Design review of a minibinder against a PDZ domain-containing protein

The target was a PDZ domain-containing protein from Deuterostomia.

Target sequence: MDSFKVVLEGPAPWGFRLQGGKDFNVPLSISRLTPGGKAAQAGVSVGDWVLSIDGENAGGLTHIEAQNKIRACGERLSLGLSRAQPPQSKPQKLH

Starting binder sequence: SEAMREAARRLVREVLEFAAKVEDEEDKRKFLERVIKYMRVVMDPNSSEEERMDALMEANLLNNLAVEYYEKNGKLSIEAVEELFQ

Co-folded model of the target and the binder:
Amino acid sequence: MDSFKVVLEGPAPWGFRLQGGKDFNVPLSISRLTPGGKAAQAGVSVGDWVLSIDGENAGGLTHIEAQNKIRACGERLSLGLSRAQPPQSKPQKLH
Amino acid sequence: SEAMREAARRLVREVLEFAAKVEDEEDKRKFLERVIKYMRVVMDPNSSEEERMDALMEANLLNNLAVEYYEKNGKLSIEAVEELFQ
């Protein structure tokens, strides 16, 4: 199981950007990381699917609802994440 | 995609409705220019679907936060709104 949880200590900024959401019919995921930011230091990767925010299922949230939930956190942000393990031998990017 | 087109149409409607409420013309202009910057990416035939979706999501977030900011403060500062993106 690739599901895992990270806890980020506040205050914001958390060091990541989101993409996706119910209103776009695309899973909520991490689209960017600030190099050296809190999320990057906690082991978050671009492409991680966001399964929960502060223990609440994120699968039904619109993009804005997810952003608002994250912004409402003050001292602590808990993310439930899932990371697909790439198929063996599949190229991951170009230089 | 169809969902992206619907989201874009909804966003344009909401942006215009909000902009009509902004009394300061310079603040209104700054807001609209920033939305237009994102919408250029959305409308550009050379943009990838990922780039279009990212731009549309950021414009939608900008509008949502701008509305919230205006309701709370009675004025609009695009600079302050953009600090909330992270």

All structures and binding outcomes described here were computed, and none was measured in a laboratory.

1. L61N, when placed in the starting design, shifted predicted binding unfavorably. The binder's L61, on helix 3, had rested against the target's helical residues I64 and Q67. The variant could not be placed reliably on the target, so its contacts were unknown. A small polar amide was probably a poor substitute for leucine beside an isoleucine.

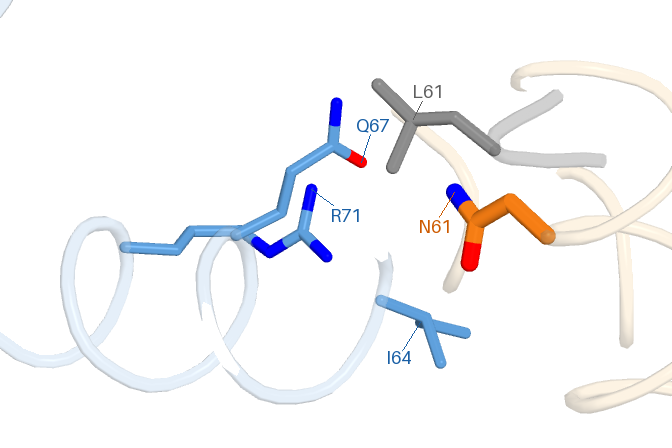
The L61N edit is shown with target I64, Q67 and R71, with the old side chain in gray, the new one in orange and target residues in blue. These views use one predicted model apiece and draw its polar contacts as dashes; the discussion ignores those that don't recur across predictions.

2. D54E was predicted to make the binder less potent than the baseline, still the starting design. The binder's D54, on helix 3, had formed a salt bridge with R32 on a target strand. Glutamate kept the charge and added a methylene, but no dependable pose emerged to show what the extra length did.

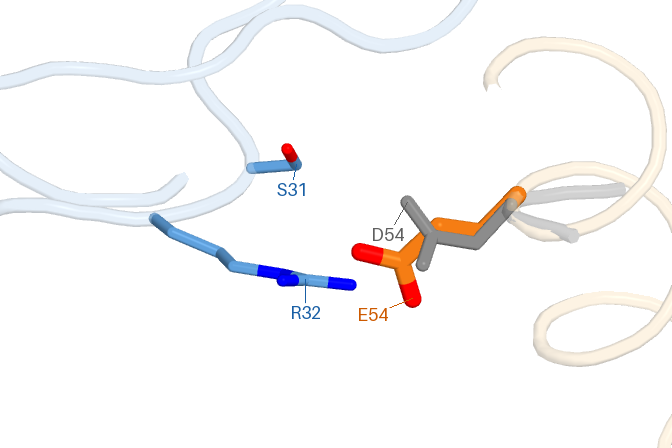
D54E is shown near target S31 and R32, with the variant laid onto the earlier design's pose.

3. In the M57Q variant, modelled recognition of the target was better. The binder's M57, on helix 3, had lain against target Q19, G20, F24 and H63. Glutamine stayed against the last three and added a hydrogen bond to the G20 backbone, while the binder's M53 gained contact with target Q19 and G20. The site appeared to reward a side chain of roughly methionine's reach with a polar tip for the backbone. This variant became the baseline.

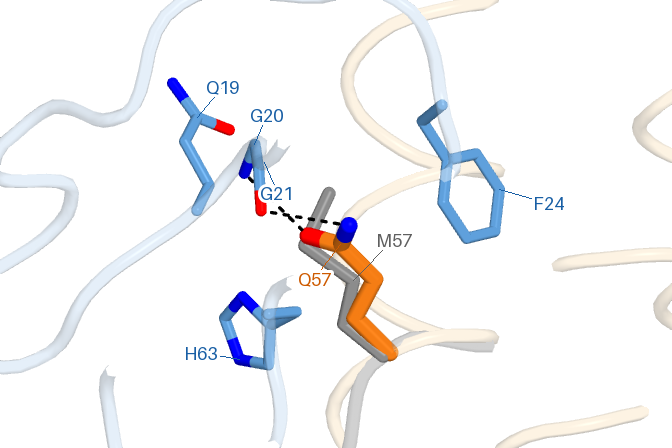
M57Q is shown with target Q19, G20, G21, F24 and H63.

4. In simulations of the complex, the M53N variant was predicted to bind far less favorably than the baseline. The binder's M53, on helix 3, had spread across target Q19, G20, F24 and V26. With asparagine there, the binding pose was uncertain. The short, polar side chain probably could not cover the nonpolar surface of F24 and V26 as a long, flexible methionine had.

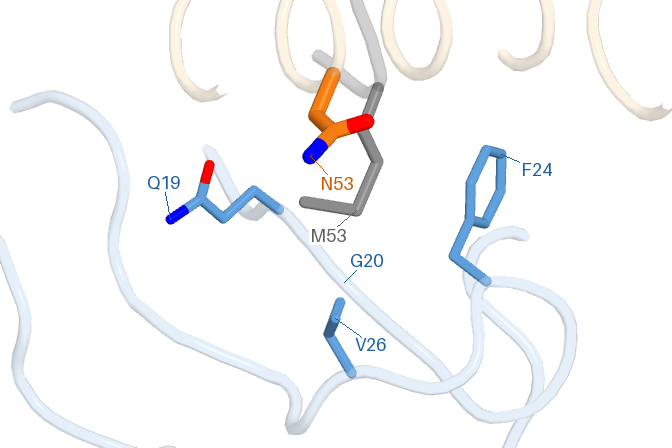
M53N is shown with target Q19, G20, F24 and V26.

5. Per the model, binding after L61K fell far below the baseline. As with asparagine, replacing the leucine that met target I64 and Q67 left no trustworthy pose. Lysine offered a long aliphatic stem, but its charged end may have been costly to bury here, on a target face that already carried several arginines.

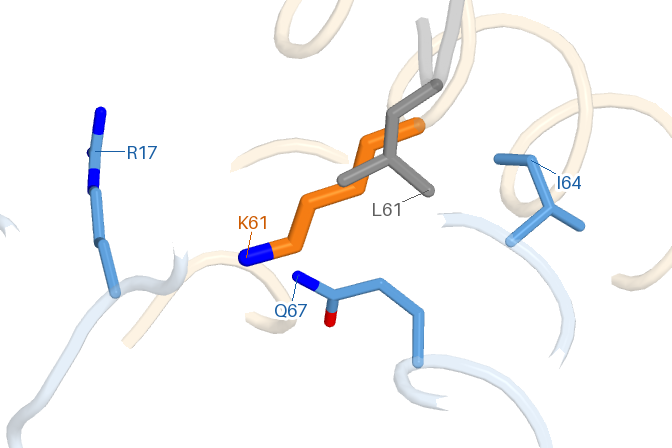
L61K is shown with target R17, I64 and Q67.

6. One would expect the A7K/N60S variant to bind the target more tightly than the baseline. On binder helix 1, A7 had contacted target F24, and K7 kept that contact while reaching the backbone of target D23 with a hydrogen bond. On helix 3, both N60 and S60 only grazed target I64. The backbone of the binder's F85 also gained a hydrogen bond to target R17. Lysine's stem and amine offered a plausible explanation, but neither edit was tested alone, so the credit could not be divided. Both entered the baseline.

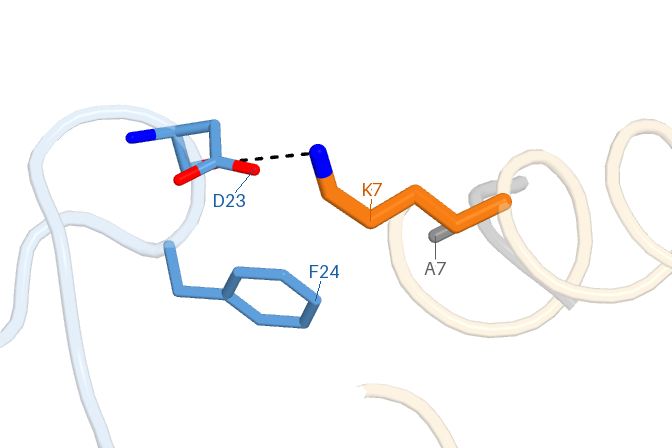
The A7K edit is shown with target D23 and F24.

7. L61A shifted computed binding unfavorably from the baseline. Alanine still touched target Q67 but no longer reached target I64. The binder's N64 gained a hydrogen bond to target N68, while its E50 lost one to target Q19 and its M53 left target G20. Together with the asparagine and lysine results, this suggested that position 61 needed bulk as well as nonpolar character.

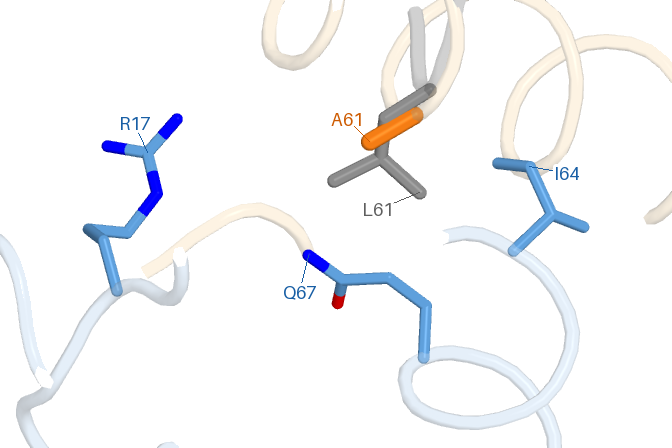
L61A is shown with target R17, I64 and Q67.

8. N64I/F85Q was predicted to leave the binder about as potent as the baseline. At binder position 64, on helix 3, isoleucine contacted the target's I64 just as asparagine had. On helix 4, Q85 kept the backbone hydrogen bond to target R17 but gave up the phenylalanine's packing against it, and the binder's Q86 lost contact with target P13. The edits could have been individually neutral or could have offset each other. Neither was carried forward.

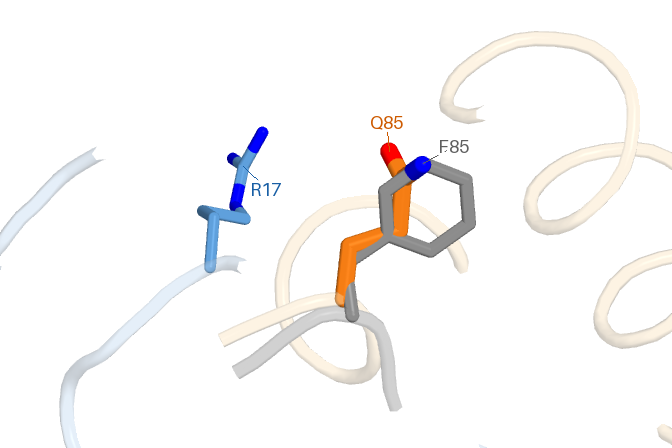
The F85Q edit is shown with target R17.

9. In the L56D variant, predicted recognition of the target was far poorer. The binder's L56, on helix 3, had sat against the target's F24 ring, which aspartate hardly reached. The pose moved, and the binder lost the hydrogen bonds from K7 to the target D23 backbone and from E50 to target Q19, along with the contact between M53 and target G20. A short, charged side chain seemed unable to supply the nonpolar fit that held this end of the interface in place.

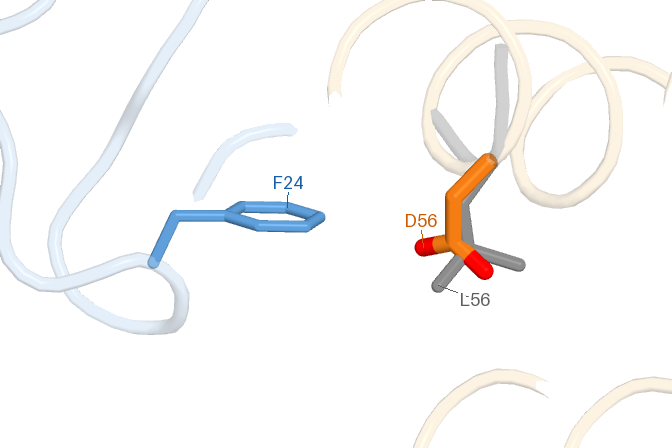
L56D is shown with target F24.

10. In simulations, the F85W variant was predicted to bind less favorably than the baseline. Tryptophan lay against target R17, as phenylalanine had, but the backbone hydrogen bond to that arginine disappeared, as did the contact between binder Q86 and target P13. The larger ring may have displaced the end of helix 4. Glutamine had preserved the hydrogen bond in a variant that held level, which hinted that the bond mattered more than ring area.

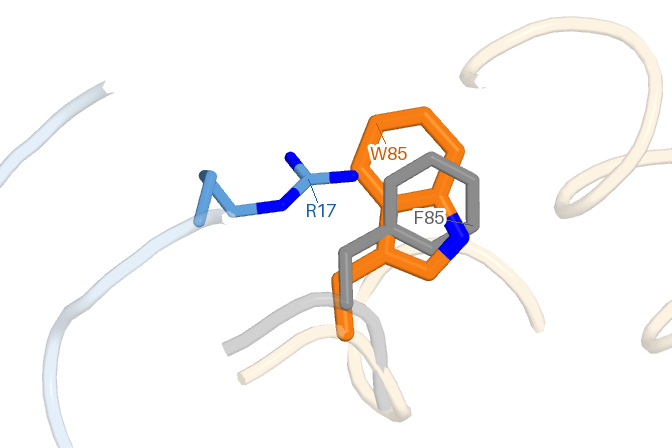
F85W is shown with target R17.

11. Per the model, binding after L65H dropped well below the baseline, a large loss. Both leucine and histidine at this helix 3 position contacted R71 on the target's helix. Farther away, binder F85 lost its backbone hydrogen bond to target R17 and binder Q86 left target P13. A flat, polar ring may have suited the arginine's aliphatic stem less well, though the local contacts did not explain the size of the drop.

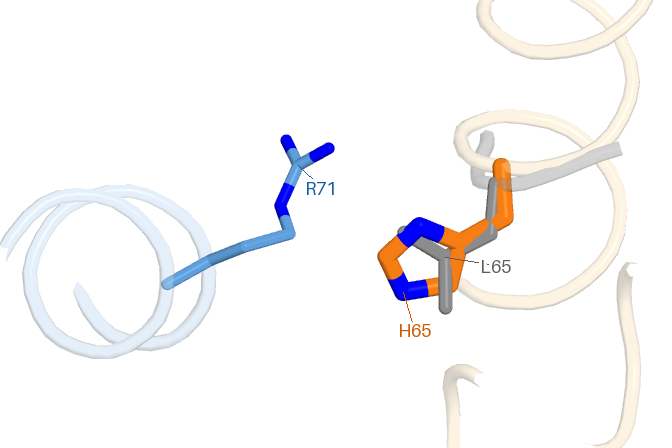
L65H is shown with target R71.

12. One would expect the I78M variant to bind more tightly than the baseline. Neither isoleucine nor methionine at this position on binder helix 4 made a lasting contact with the target, and the only difference in contacts was that binder Q86 lost target P13. The contacts did not explain the gain, although an effect on the binder's own packing was possible. I78M joined the baseline.

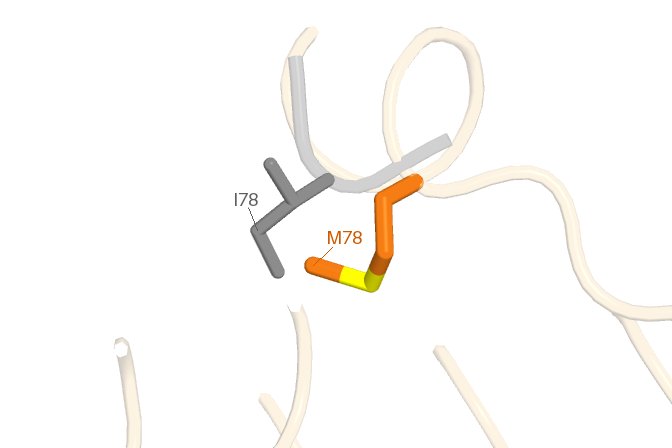
I78M is shown alone, with no target residue close enough to be drawn.

13. Q57T/S60W, when placed in the baseline, shifted predicted binding very unfavorably. Threonine kept the hydrogen bond to the target G20 backbone and the contacts with Q19, F24 and H63, but no longer packed against G20. Tryptophan met target F24, whereas serine had skimmed target I64. Binder K7 gained packing and a salt bridge with target D23, and the binder D54 backbone gained a hydrogen bond to target Q19. However, binder L61 and N64 both lost target I64, and binder M53 lost target G20. The new polar contacts apparently did not make up for the lost packing, but the damage could not be assigned to either edit alone.

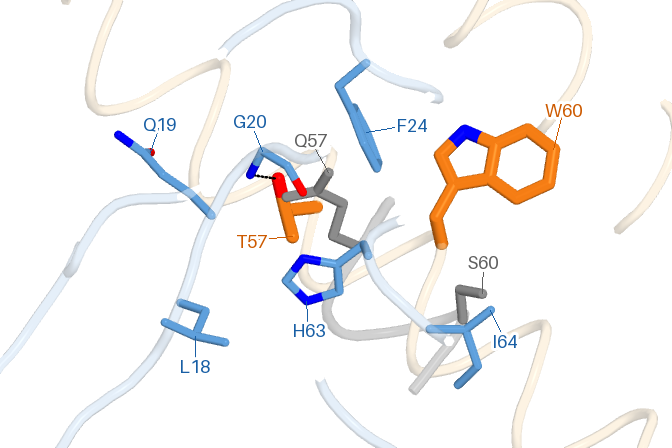
Q57T/S60W is shown with target L18, Q19, G20, F24, H63 and I64.

14. D54E, now made in the updated baseline, was again predicted to render the binder less potent. This time there was a pose to inspect, and glutamate retained the salt bridge to target R32. Binder E50 lost its hydrogen bond to target Q19, and binder M53 and Q57 both lost their packing against target G20. The longer acid may have kept its partner at the cost of nudging helix 3 away from the G20 loop.

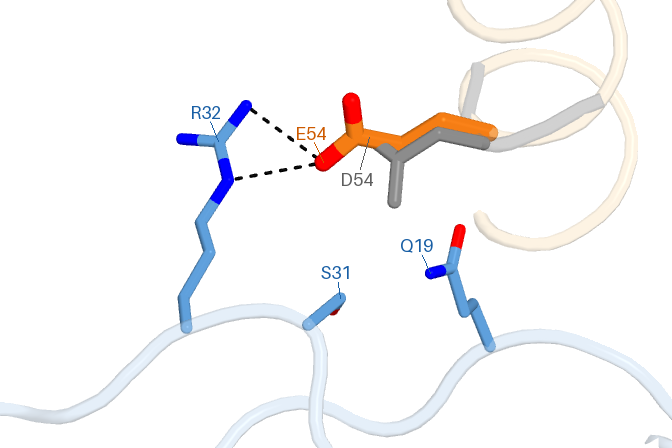
D54E is shown with target Q19, S31 and R32.

15. In the L56Y variant, modelled recognition of the target was far poorer than in the baseline. Tyrosine kept leucine's contact with target F24, but binder K7 lost its hydrogen bond to the target D23 backbone and binder L61 lost target I64. Since both a small acid and a large aromatic had fared badly, the position probably needed a medium-sized aliphatic side chain that met F24 without disturbing its neighbors.

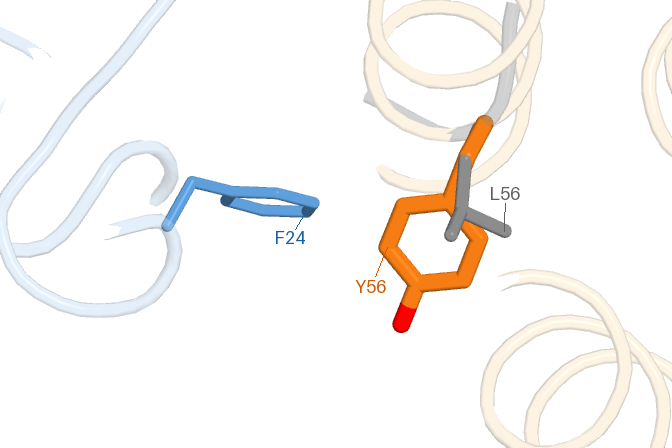
L56Y is shown with target F24.

16. In simulations, the E58D variant was predicted to bind much less favorably than the baseline. The binder's E58, on helix 3, had formed salt bridges with both R17 and R32 on the target's strands, whereas aspartate reached only R17. Binder D54 also lost its bridge to R32, binder F85 its backbone hydrogen bond to R17, and binder M53 its contact with target G20. Glutamate's length probably let it hold both arginines where other binder residues could engage them.

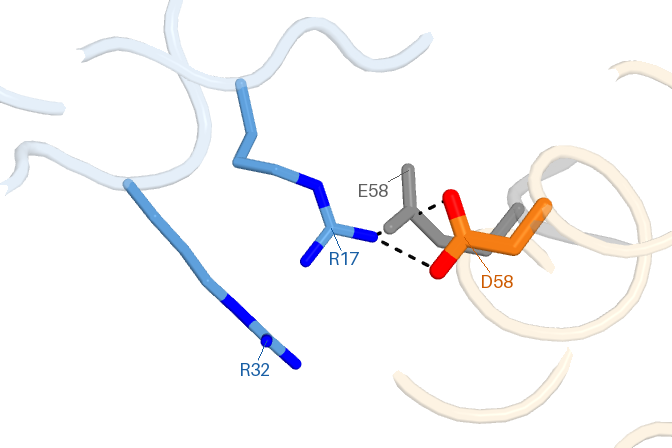
E58D is shown with target R17 and R32.

17. Per the model, binding after N64H rose relative to the baseline. The binder's histidine kept asparagine's contact with target I64 and added a hydrogen bond to target N68 on the same helix. Imidazole offered both a face for packing and a nitrogen for hydrogen bonding, which likely suited this pair of nonpolar and polar partners. Isoleucine, tried earlier alongside F85Q, could offer only the packing. N64H was carried into the baseline.

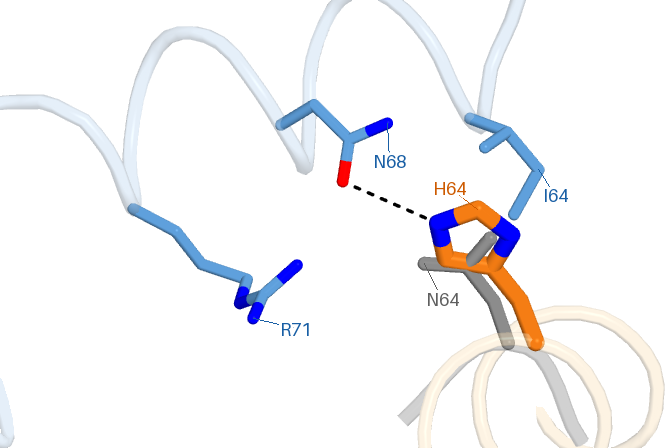
The binder's N64H edit is shown with target I64, N68 and R71.

18. One would expect the Q57L variant to bind more weakly than the baseline. The binder's Q57 had hydrogen-bonded to the target G20 backbone and, in this baseline, to target H63. Leucine lay against target Q19, F24 and H63 but made neither bond and left G20. Binder E50 also lost its hydrogen bond to target Q19, and binder M53 and F85 lost their packing against target G20 and R17, respectively. As with the original methionine, nonpolar contact alone appeared to serve this site less well than glutamine's amide.

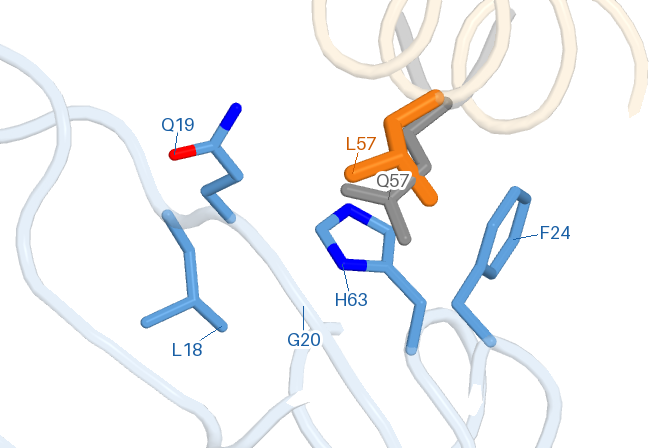
Q57L is shown with target L18, Q19, G20, F24 and H63.

The best design overall was variant 17, which carried A7K/M57Q/N60S/N64H/I78M. It was predicted to bind far better than the starting design, and its interface was modelled with confidence.

Final binder sequence: SEAMREKARRLVREVLEFAAKVEDEEDKRKFLERVIKYMRVVMDPNSSEEERMDALQEASLLNHLAVEYYEKNGKLSMEAVEELFQ

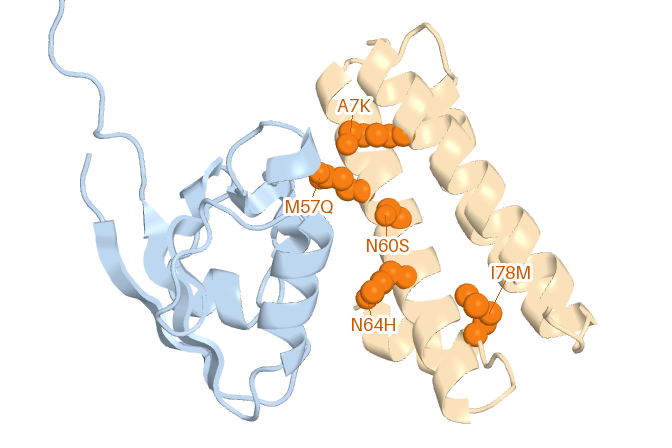
The whole final complex is shown with the target in pale blue, the binder in pale orange and the side chains that differ from the start as orange spheres.

The predictions favored an interface carried mainly by binder helix 3, with closely fitted nonpolar side chains. Methionine at 53 covered target Q19, G20, F24 and V26, and leucine at 56 met target F24, supported by M4 and K7 from helix 1. Leucines at 61 and 65 lay against the target helix, the first at I64 and Q67 and the second at R71. Every replacement tried at 53, 56, 61 and 65 lowered predicted binding.

Polar side chains were favored where they could both pack and hydrogen-bond: glutamine at binder position 57 for target G20 and H63, and histidine at 64 for target I64 and N68. Lysine at 7 played a similar role at target D23 and F24, though its gain came jointly with serine at 60. The target's arginines were best met by acids of particular lengths, aspartate at 54 for R32 and glutamate at 58 for both R17 and R32. Binder E68 paired with target R71 and binder E50 with target Q19, but neither was varied. On helix 4, the predictions favored keeping the F85 backbone hydrogen bond to target R17, and preferred methionine at 78 for reasons the contacts did not reveal.

The changes to avoid, on these predictions, were shrinking the nonpolar anchors or making them polar, swapping the acid lengths at 54 and 58, removing the polar tip at 57, and introducing larger aromatics at 56 or 85 or the Q57T/S60W pair. Several such edits kept a local contact while losing others farther away, so the predictions favored side chains that fitted their own site and left the rest of the interface seated.